User: The site on Proline-rich protein 6 mixes exposed hydrophobic side chains with charged and polar groups. How does a nanobody cover the former while satisfying the latter?

Target sequence: MSTMSKLVEKKGSCHCGRVRFTVDLPTEVTVVDCNCSICQRKGGPHLIVSQSRFRLDPESDQFLTKYQFGTKTAQHFFCNVCGVHPFSIPRSNPDGWDLHVGCLEDVGDIQITVEPFDGQNWEQQRSLAHLSSES

Starting nanobody: QVQLVESGGGLVQAGGSLRLSCAASGFILDISALAWYRQAPGKEREWVAAIFVNIELIRYADSVKGRFTISRDNAKNTVYLQMNSLKPEDTAVYYCNVYLKVRGEPYGHYWGQGTQVTVSA

Predicted complex (target, then binder):
Amino acid sequence: MSTMSKLVEKKGSCHCGRVRFTVDLPTEVTVVDCNCSICQRKGGPHLIVSQSRFRLDPESDQFLTKYQFGTKTAQHFFCNVCGVHPFSIPRSNPDGWDLHVGCLEDVGDIQITVEPFDGQNWEQQRSLAHLSSES
Amino acid sequence: QVQLVESGGGLVQAGGSLRLSCAASGFILDISALAWYRQAPGKEREWVAAIFVNIELIRYADSVKGRFTISRDNAKNTVYLQMNSLKPEDTAVYYCNVYLKVRGEPYGHYWGQGTQVTVSA
Repeated sequence: MSTMSKLVEKKGSCHCGRVRFTVDLPTEVTVVDCNCSICQRKGGPHLIVSQSRFRLDPESDQFLTKYQFGTKTAQHFFCNVCGVHPFSIPRSNPDGWDLHVGCLEDVGDIQITVEPFDGQNWEQQRSLAHLSSES
Repeated sequence: QVQLVESGGGLVQAGGSLRLSCAASGFILDISALAWYRQAPGKEREWVAAIFVNIELIRYADSVKGRFTISRDNAKNTVYLQMNSLKPEDTAVYYCNVYLKVRGEPYGHYWGQGTQVTVSA
């Protein structure tokens, strides 16, 4: 008999607070530590969630800049005032959100497991689709 | 004075289509986000669809994804909601919301008065 995961609402932001969002998380999450060129520059692990669990404050839109490169599949967003990258729409999960864990607030009650992902060898990696398929 | 006026609501049978419009008037300096919300009797207002203008992102609630399309016409300051394959559970008052800036004011949310959509079985 399966047990449904309880979701808790967490807030997140860039450093200056102009980009703000909320996310519904289970109390145990797996985060991804990717070694691709842009993830190395962002630093820190990131958390992939489904579309239904993430809400971007509309006030934040004017403070975001979108960055794309290569195939332009992924959409990377950063605060155009403080420079922090709070989230992206990743290549691995185009129907989800990829959150920078360092931008989440008050996550001490969340158990975090870090899994490496070899983004430098993308074509040889396992699918991450299961990380954005949960409502 | 900013004024938002919704139109295009009405009565339609299940499986049918409606196109809602929301025309914004007044001296608008910038529009950051446009959205549709809906409220069924006895329920809280819920988000349906949004355009985030600067980051060029369109989002839909799971319940309407694939059936509804949000769009805008910058020249007319108008946002649209094309609603296809309508279901009785889509029955609600639909509201537009625009996050915009007028001269001398910070950005703020402006709401229309709503337009009724009724979907009969």

Reply: The starting design relies mostly on CDR2, which meets the target's hydrophobic L56, P58, L64, F77, I89 and W97 and its polar Q51, D61 and K66. Numbering is sequential along each chain, not by antibody convention. Every structure and binding verdict here comes from computation, not measurement.

User: What does I55V/E56D/Y107F do to the nanobody?

Reply: This variant is expected to be a much weaker binder. In the parent sequence, I55 rests against the target's L64 and F77, E56 forms a salt bridge with K66, and CDR3's Y107 touches Q62. The replacements shorten two side chains and remove a hydroxyl. No reliable complex emerges, and their effects cannot be separated here.

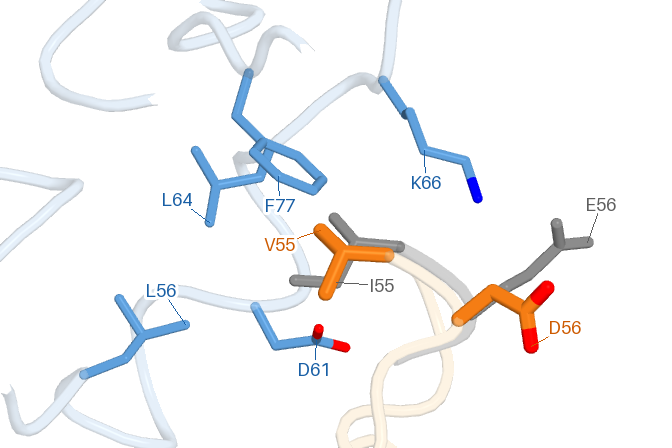
I55V and E56D near the target's D61, L64, K66 and F77, with old side chains gray, new ones orange and target residues blue. The close-ups each come from a single predicted structure, whose polar contacts are dashed; the text follows the consensus of the predictions, so the two can differ.

User: And I55V alone?

Reply: Again, a much weaker binder is expected, with no dependable placement. Valine is one carbon shorter and may cover the target's L64 and F77 less well in this background. The parent sequence stays.

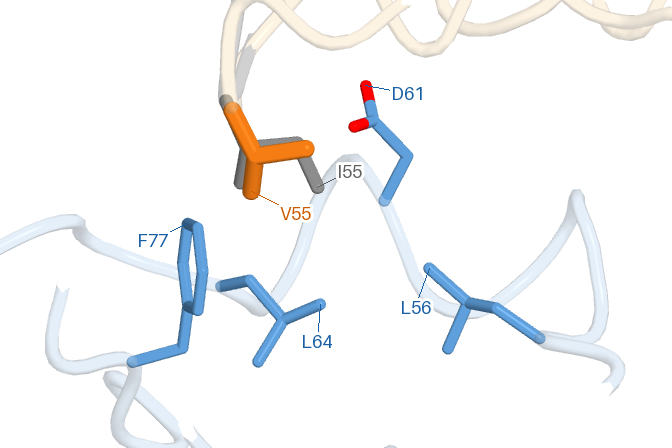
I55V beside the target's L56, D61, L64 and F77.

User: How about L29S/D30S/L100A?

Reply: It is expected to be about as strong a binder as the parent sequence, and is not kept. These CDR1 and CDR3 positions make no lasting target contact before or after. The binder's S32 and A33 gain contacts with the target's P58, without evident benefit.

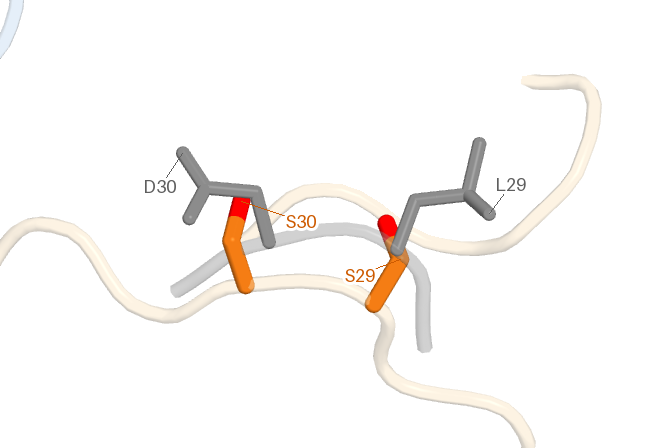
L29S and D30S, with no target residue close enough to draw.

User: What happens with F52E?

Reply: Expect a much weaker binder. The ring of F52, in CDR2, lies against the target's L56, P58 and D61. Glutamate would remove hydrophobic cover and bring a negative charge near D61, which plausibly explains why no convincing complex forms.

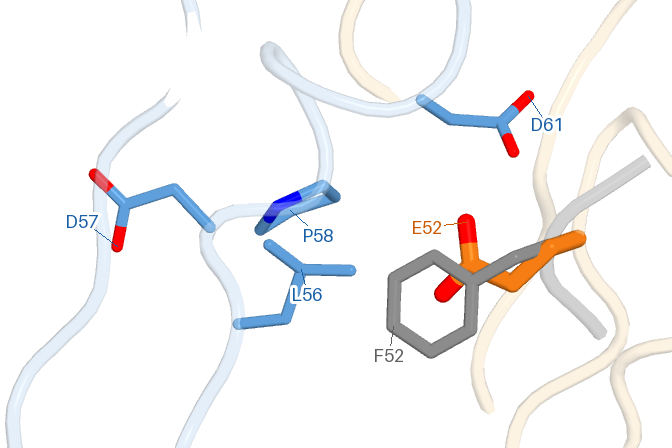
F52E laid onto the earlier design's pose, near the target's L56, D57, P58 and D61.

User: What about S32L/I55V/Y99F?

Reply: This combination is expected to be a much stronger binder and becomes the parent sequence. In CDR1, position 32 trades serine's hydrogen bond to the target's D61 for leucine packing against Q62. V55 retains L64 and F77, and its backbone now bonds to K66 as well as D61. CDR3's F99 covers P58 and E59 as tyrosine did.

Elsewhere, the binder's framework W47 meets Q51, and its R59 gains hydrogen bonds to the backbone of P94 and D95. The E56 salt bridge goes, as does the packing of F52 against D61 and Y107 against Q62. Since I55V alone is unfavorable, its effect seems to depend on its companions; no single replacement earns the credit.

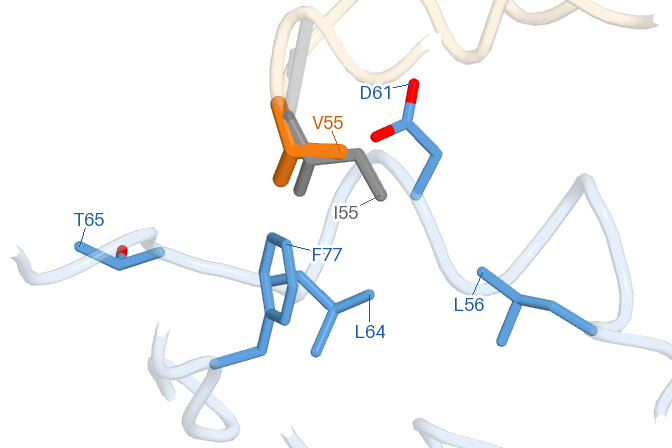
I55V near the target's L56, D61, L64, T65 and F77.

User: How does L57Y fare?

Reply: The expectation is a much weaker binder. CDR2's L57 nestles against the target's I89 and W97. Tyrosine is larger and carries a polar hydroxyl, so it may not fit this hydrophobic patch; its complex cannot be modelled reliably.

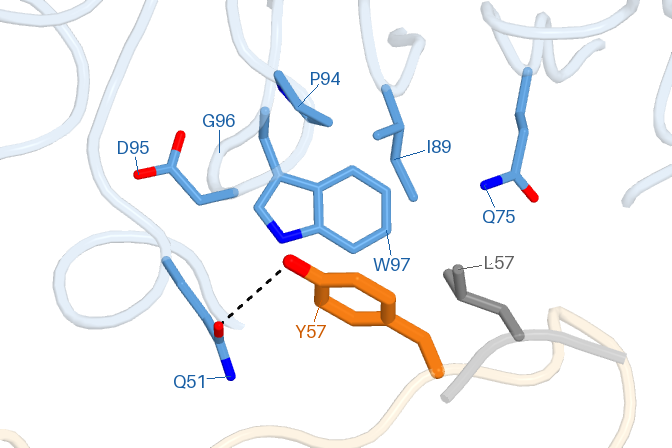
L57Y near the target's Q75, I89 and W97.

User: And R59K?

Reply: That variant is expected to be a much weaker binder. The binder's R59, in CDR2, hydrogen-bonds to the target's Q51 and the backbone of loop residues P94, D95 and G96, while lying against I89 and W97. Lysine keeps the charge but lacks the broad, flat guanidinium group that can serve several acceptors at once. That may be why it finds no settled placement.

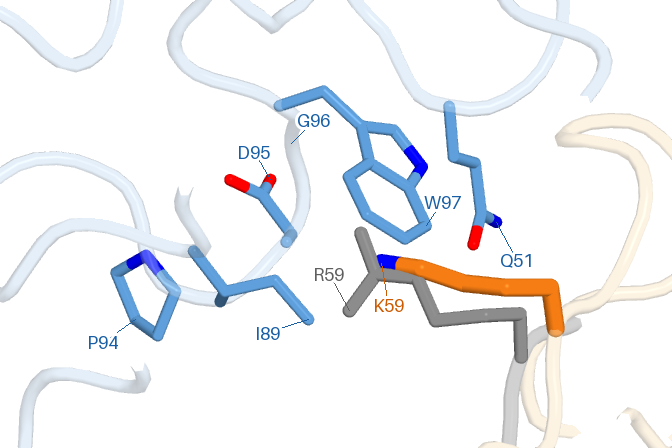
R59K beside the target's Q51, P94, D95, G96 and W97.

User: What comes of L32F/E56H/Y107V?

Reply: A much weaker binder is expected, and its docking is uncertain. The binder's L32 rests against the target's Q62, whereas E56 only grazes K66 and Y107 only brushes Q62. A bulky ring at 32 might crowd the interface, but losing the acid at 56 or the ring at 107 could also matter.

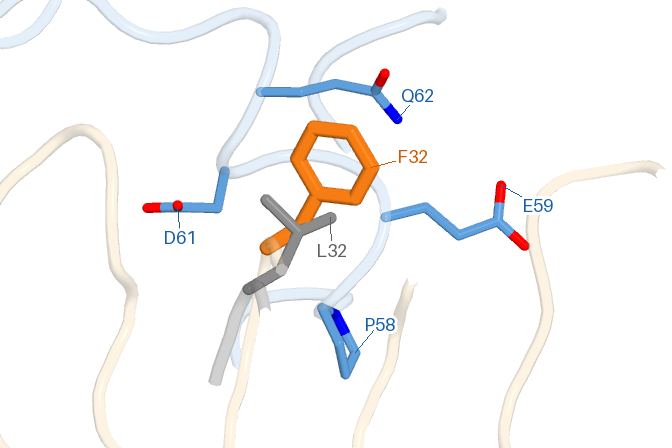
L32F near the target's P58, E59, D61 and Q62.

User: What does K101R do?

Reply: It is expected to make a stronger binder and is carried forward. Neither lysine nor arginine at this CDR3 position holds a target contact, though the binder's N54 now touches the target's Q62. An indirect effect on loop shape is possible, but the contacts do not settle it.

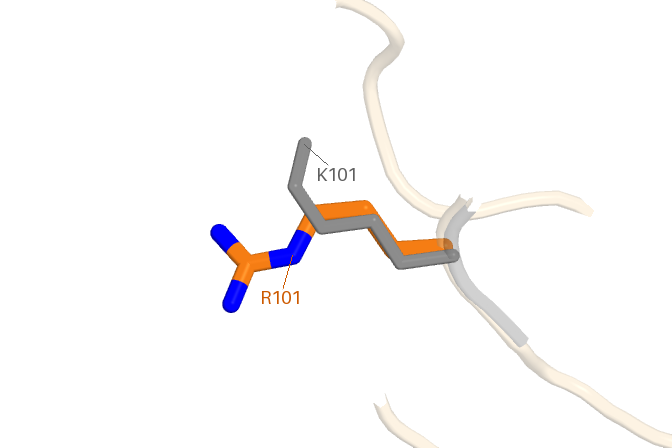
K101R, with no target residue close enough to draw.

User: How about R59W?

Reply: Here the expected result is a much weaker binder, lacking a trustworthy complex. Tryptophan offers a flat surface but only one side-chain hydrogen-bond donor. Like lysine, it probably cannot reproduce arginine's bonds to the target's Q51 and P94–G96 backbone.

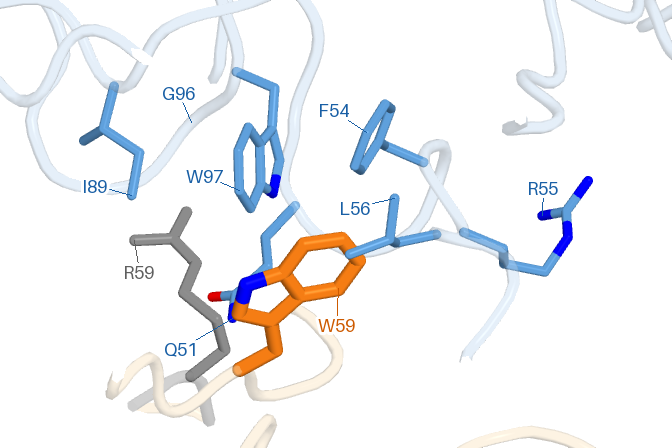
R59W near the target's Q51, I89, G96 and W97.

User: And L32M/V53P/F99Y?

Reply: Together they are expected to give a much weaker binder, with no clear docking. In the parent sequence, L32 touches the target's E59 and Q62, F99 covers P58 and E59, and V53 in CDR2 bonds to D61 through its backbone. Proline lacks a backbone NH and could distort the loop, although the more flexible methionine or restored hydroxyl may contribute.

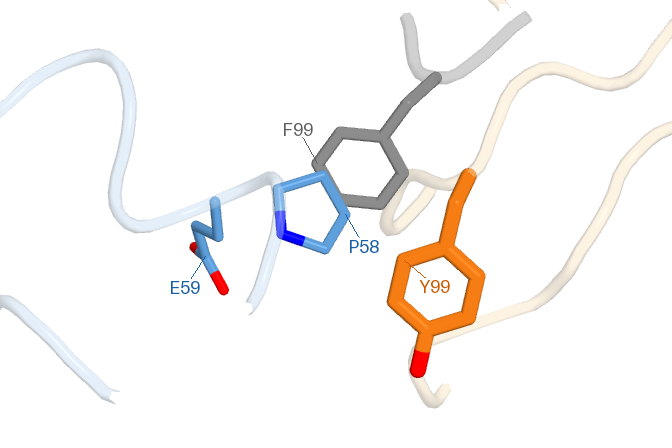
F99Y laid onto the earlier design's pose, beside the target's P58 and E59.

User: What about L34M?

Reply: This variant is expected to be a stronger binder, and it becomes the parent sequence. Position 34, in CDR1, has no persistent target contact with either side chain, and the binder's V53 even loses its backbone bond to the target's D61. Methionine may alter packing within the nanobody, but the contacts leave the gain unexplained.

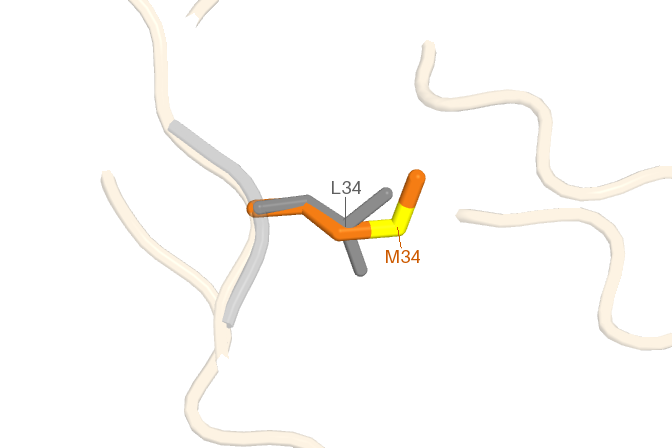
L34M, with no target residue close enough to draw.

User: What happens with R59I?

Reply: It yields what is expected to be a much weaker binder. Isoleucine touches the target's Q51 but gives up arginine's hydrogen bonds and its contact with W97. The binder's framework loses contacts too: W47 leaves Q51, and K65 loses its salt bridge to D95. With lysine and tryptophan, this suggests that neither charge nor hydrophobic bulk substitutes for arginine's reach and bonding.

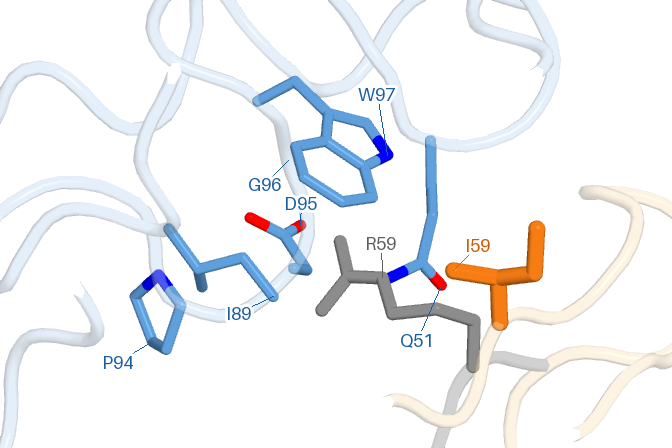
R59I near the target's Q51, P94, D95, G96 and W97.

User: How does F52R/E56W/F99K fare?

Reply: The variant is expected to be a much weaker binder, and no credible complex appears. The binder's F52 and F99 both contact the target's P58, while E56 bonds to K66 through its backbone. Replacing both rings with charged chains probably costs hydrophobic packing, despite the acidic D61 and E59 nearby. Tryptophan's share is unknown.

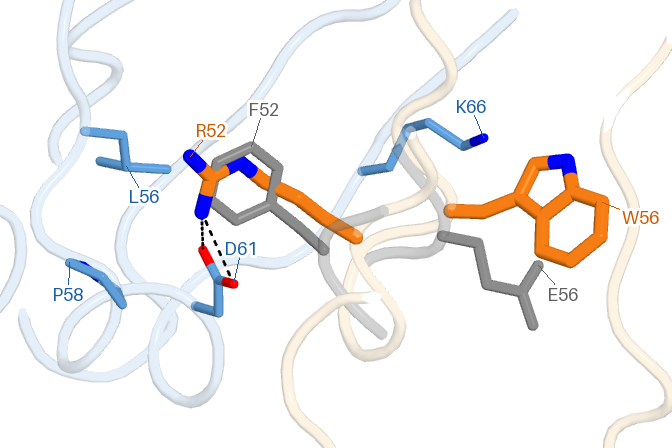
F52R and E56W near the target's L56, P58, D61 and K66.

User: And N54D/L57I/Y107G?

Reply: The expected outcome is a much weaker binder, without a well-defined placement. CDR2's N54 hydrogen-bonds with the target's D61 and touches Q62, L57 lies against F77 and W97, and Y107 meets E59. Aspartate could repel D61, isoleucine branches differently, and glycine removes a side chain altogether. Any of these could be responsible.

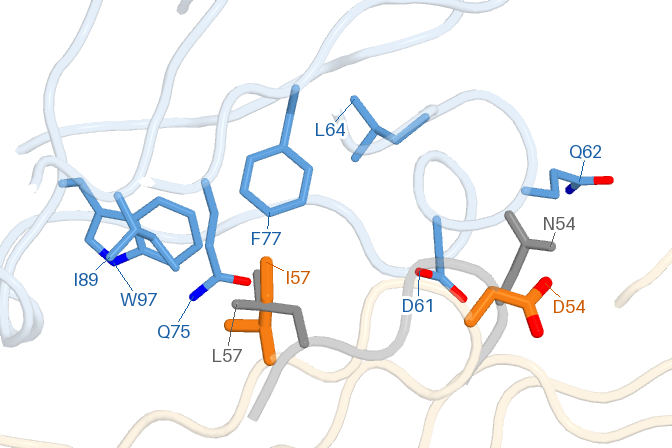
L57I and N54D near the target's D61, Q62, F77 and W97.

User: Which design comes out best overall?

Reply: The one carrying S32L/L34M/I55V/Y99F/K101R. It is expected to be a much stronger binder than the starting nanobody, and its interface is modelled with confidence.

Final nanobody: QVQLVESGGGLVQAGGSLRLSCAASGFILDILAMAWYRQAPGKEREWVAAIFVNVELIRYADSVKGRFTISRDNAKNTVYLQMNSLKPEDTAVYYCNVFLRVRGEPYGHYWGQGTQVTVSA

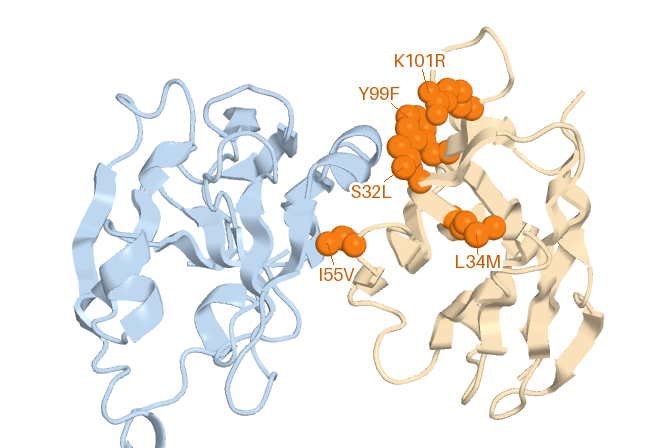
The whole final complex, with the target pale blue, the binder pale orange and side chains that differ from the start as orange spheres.

User: So what does this target want from a binder?

Reply: The predictions favor a CDR2 that combines fitted hydrophobic side chains with precise hydrogen bonding. Single replacements support an aromatic ring at 52 against the target's L56 and P58, leucine at 57 against F77 and W97, and especially arginine at 59 for Q51 and the P94–G96 backbone.

The best model also uses neutral N54 at the target's D61, the E56 backbone at K66, and framework W47 and K65 at Q51 and D95. V55 covers L64 and F77, but is favored only in company with L32 and F99, which meet the target's P58–Q62 stretch. M34 and R101 appear to help indirectly.

The predictions argue against glutamate at 52, tyrosine at 57, and lysine, tryptophan or isoleucine at 59. Proline at 53, aspartate at 54 and positive charges at 52 and 99 are also suspect, though that evidence comes only from combined replacements.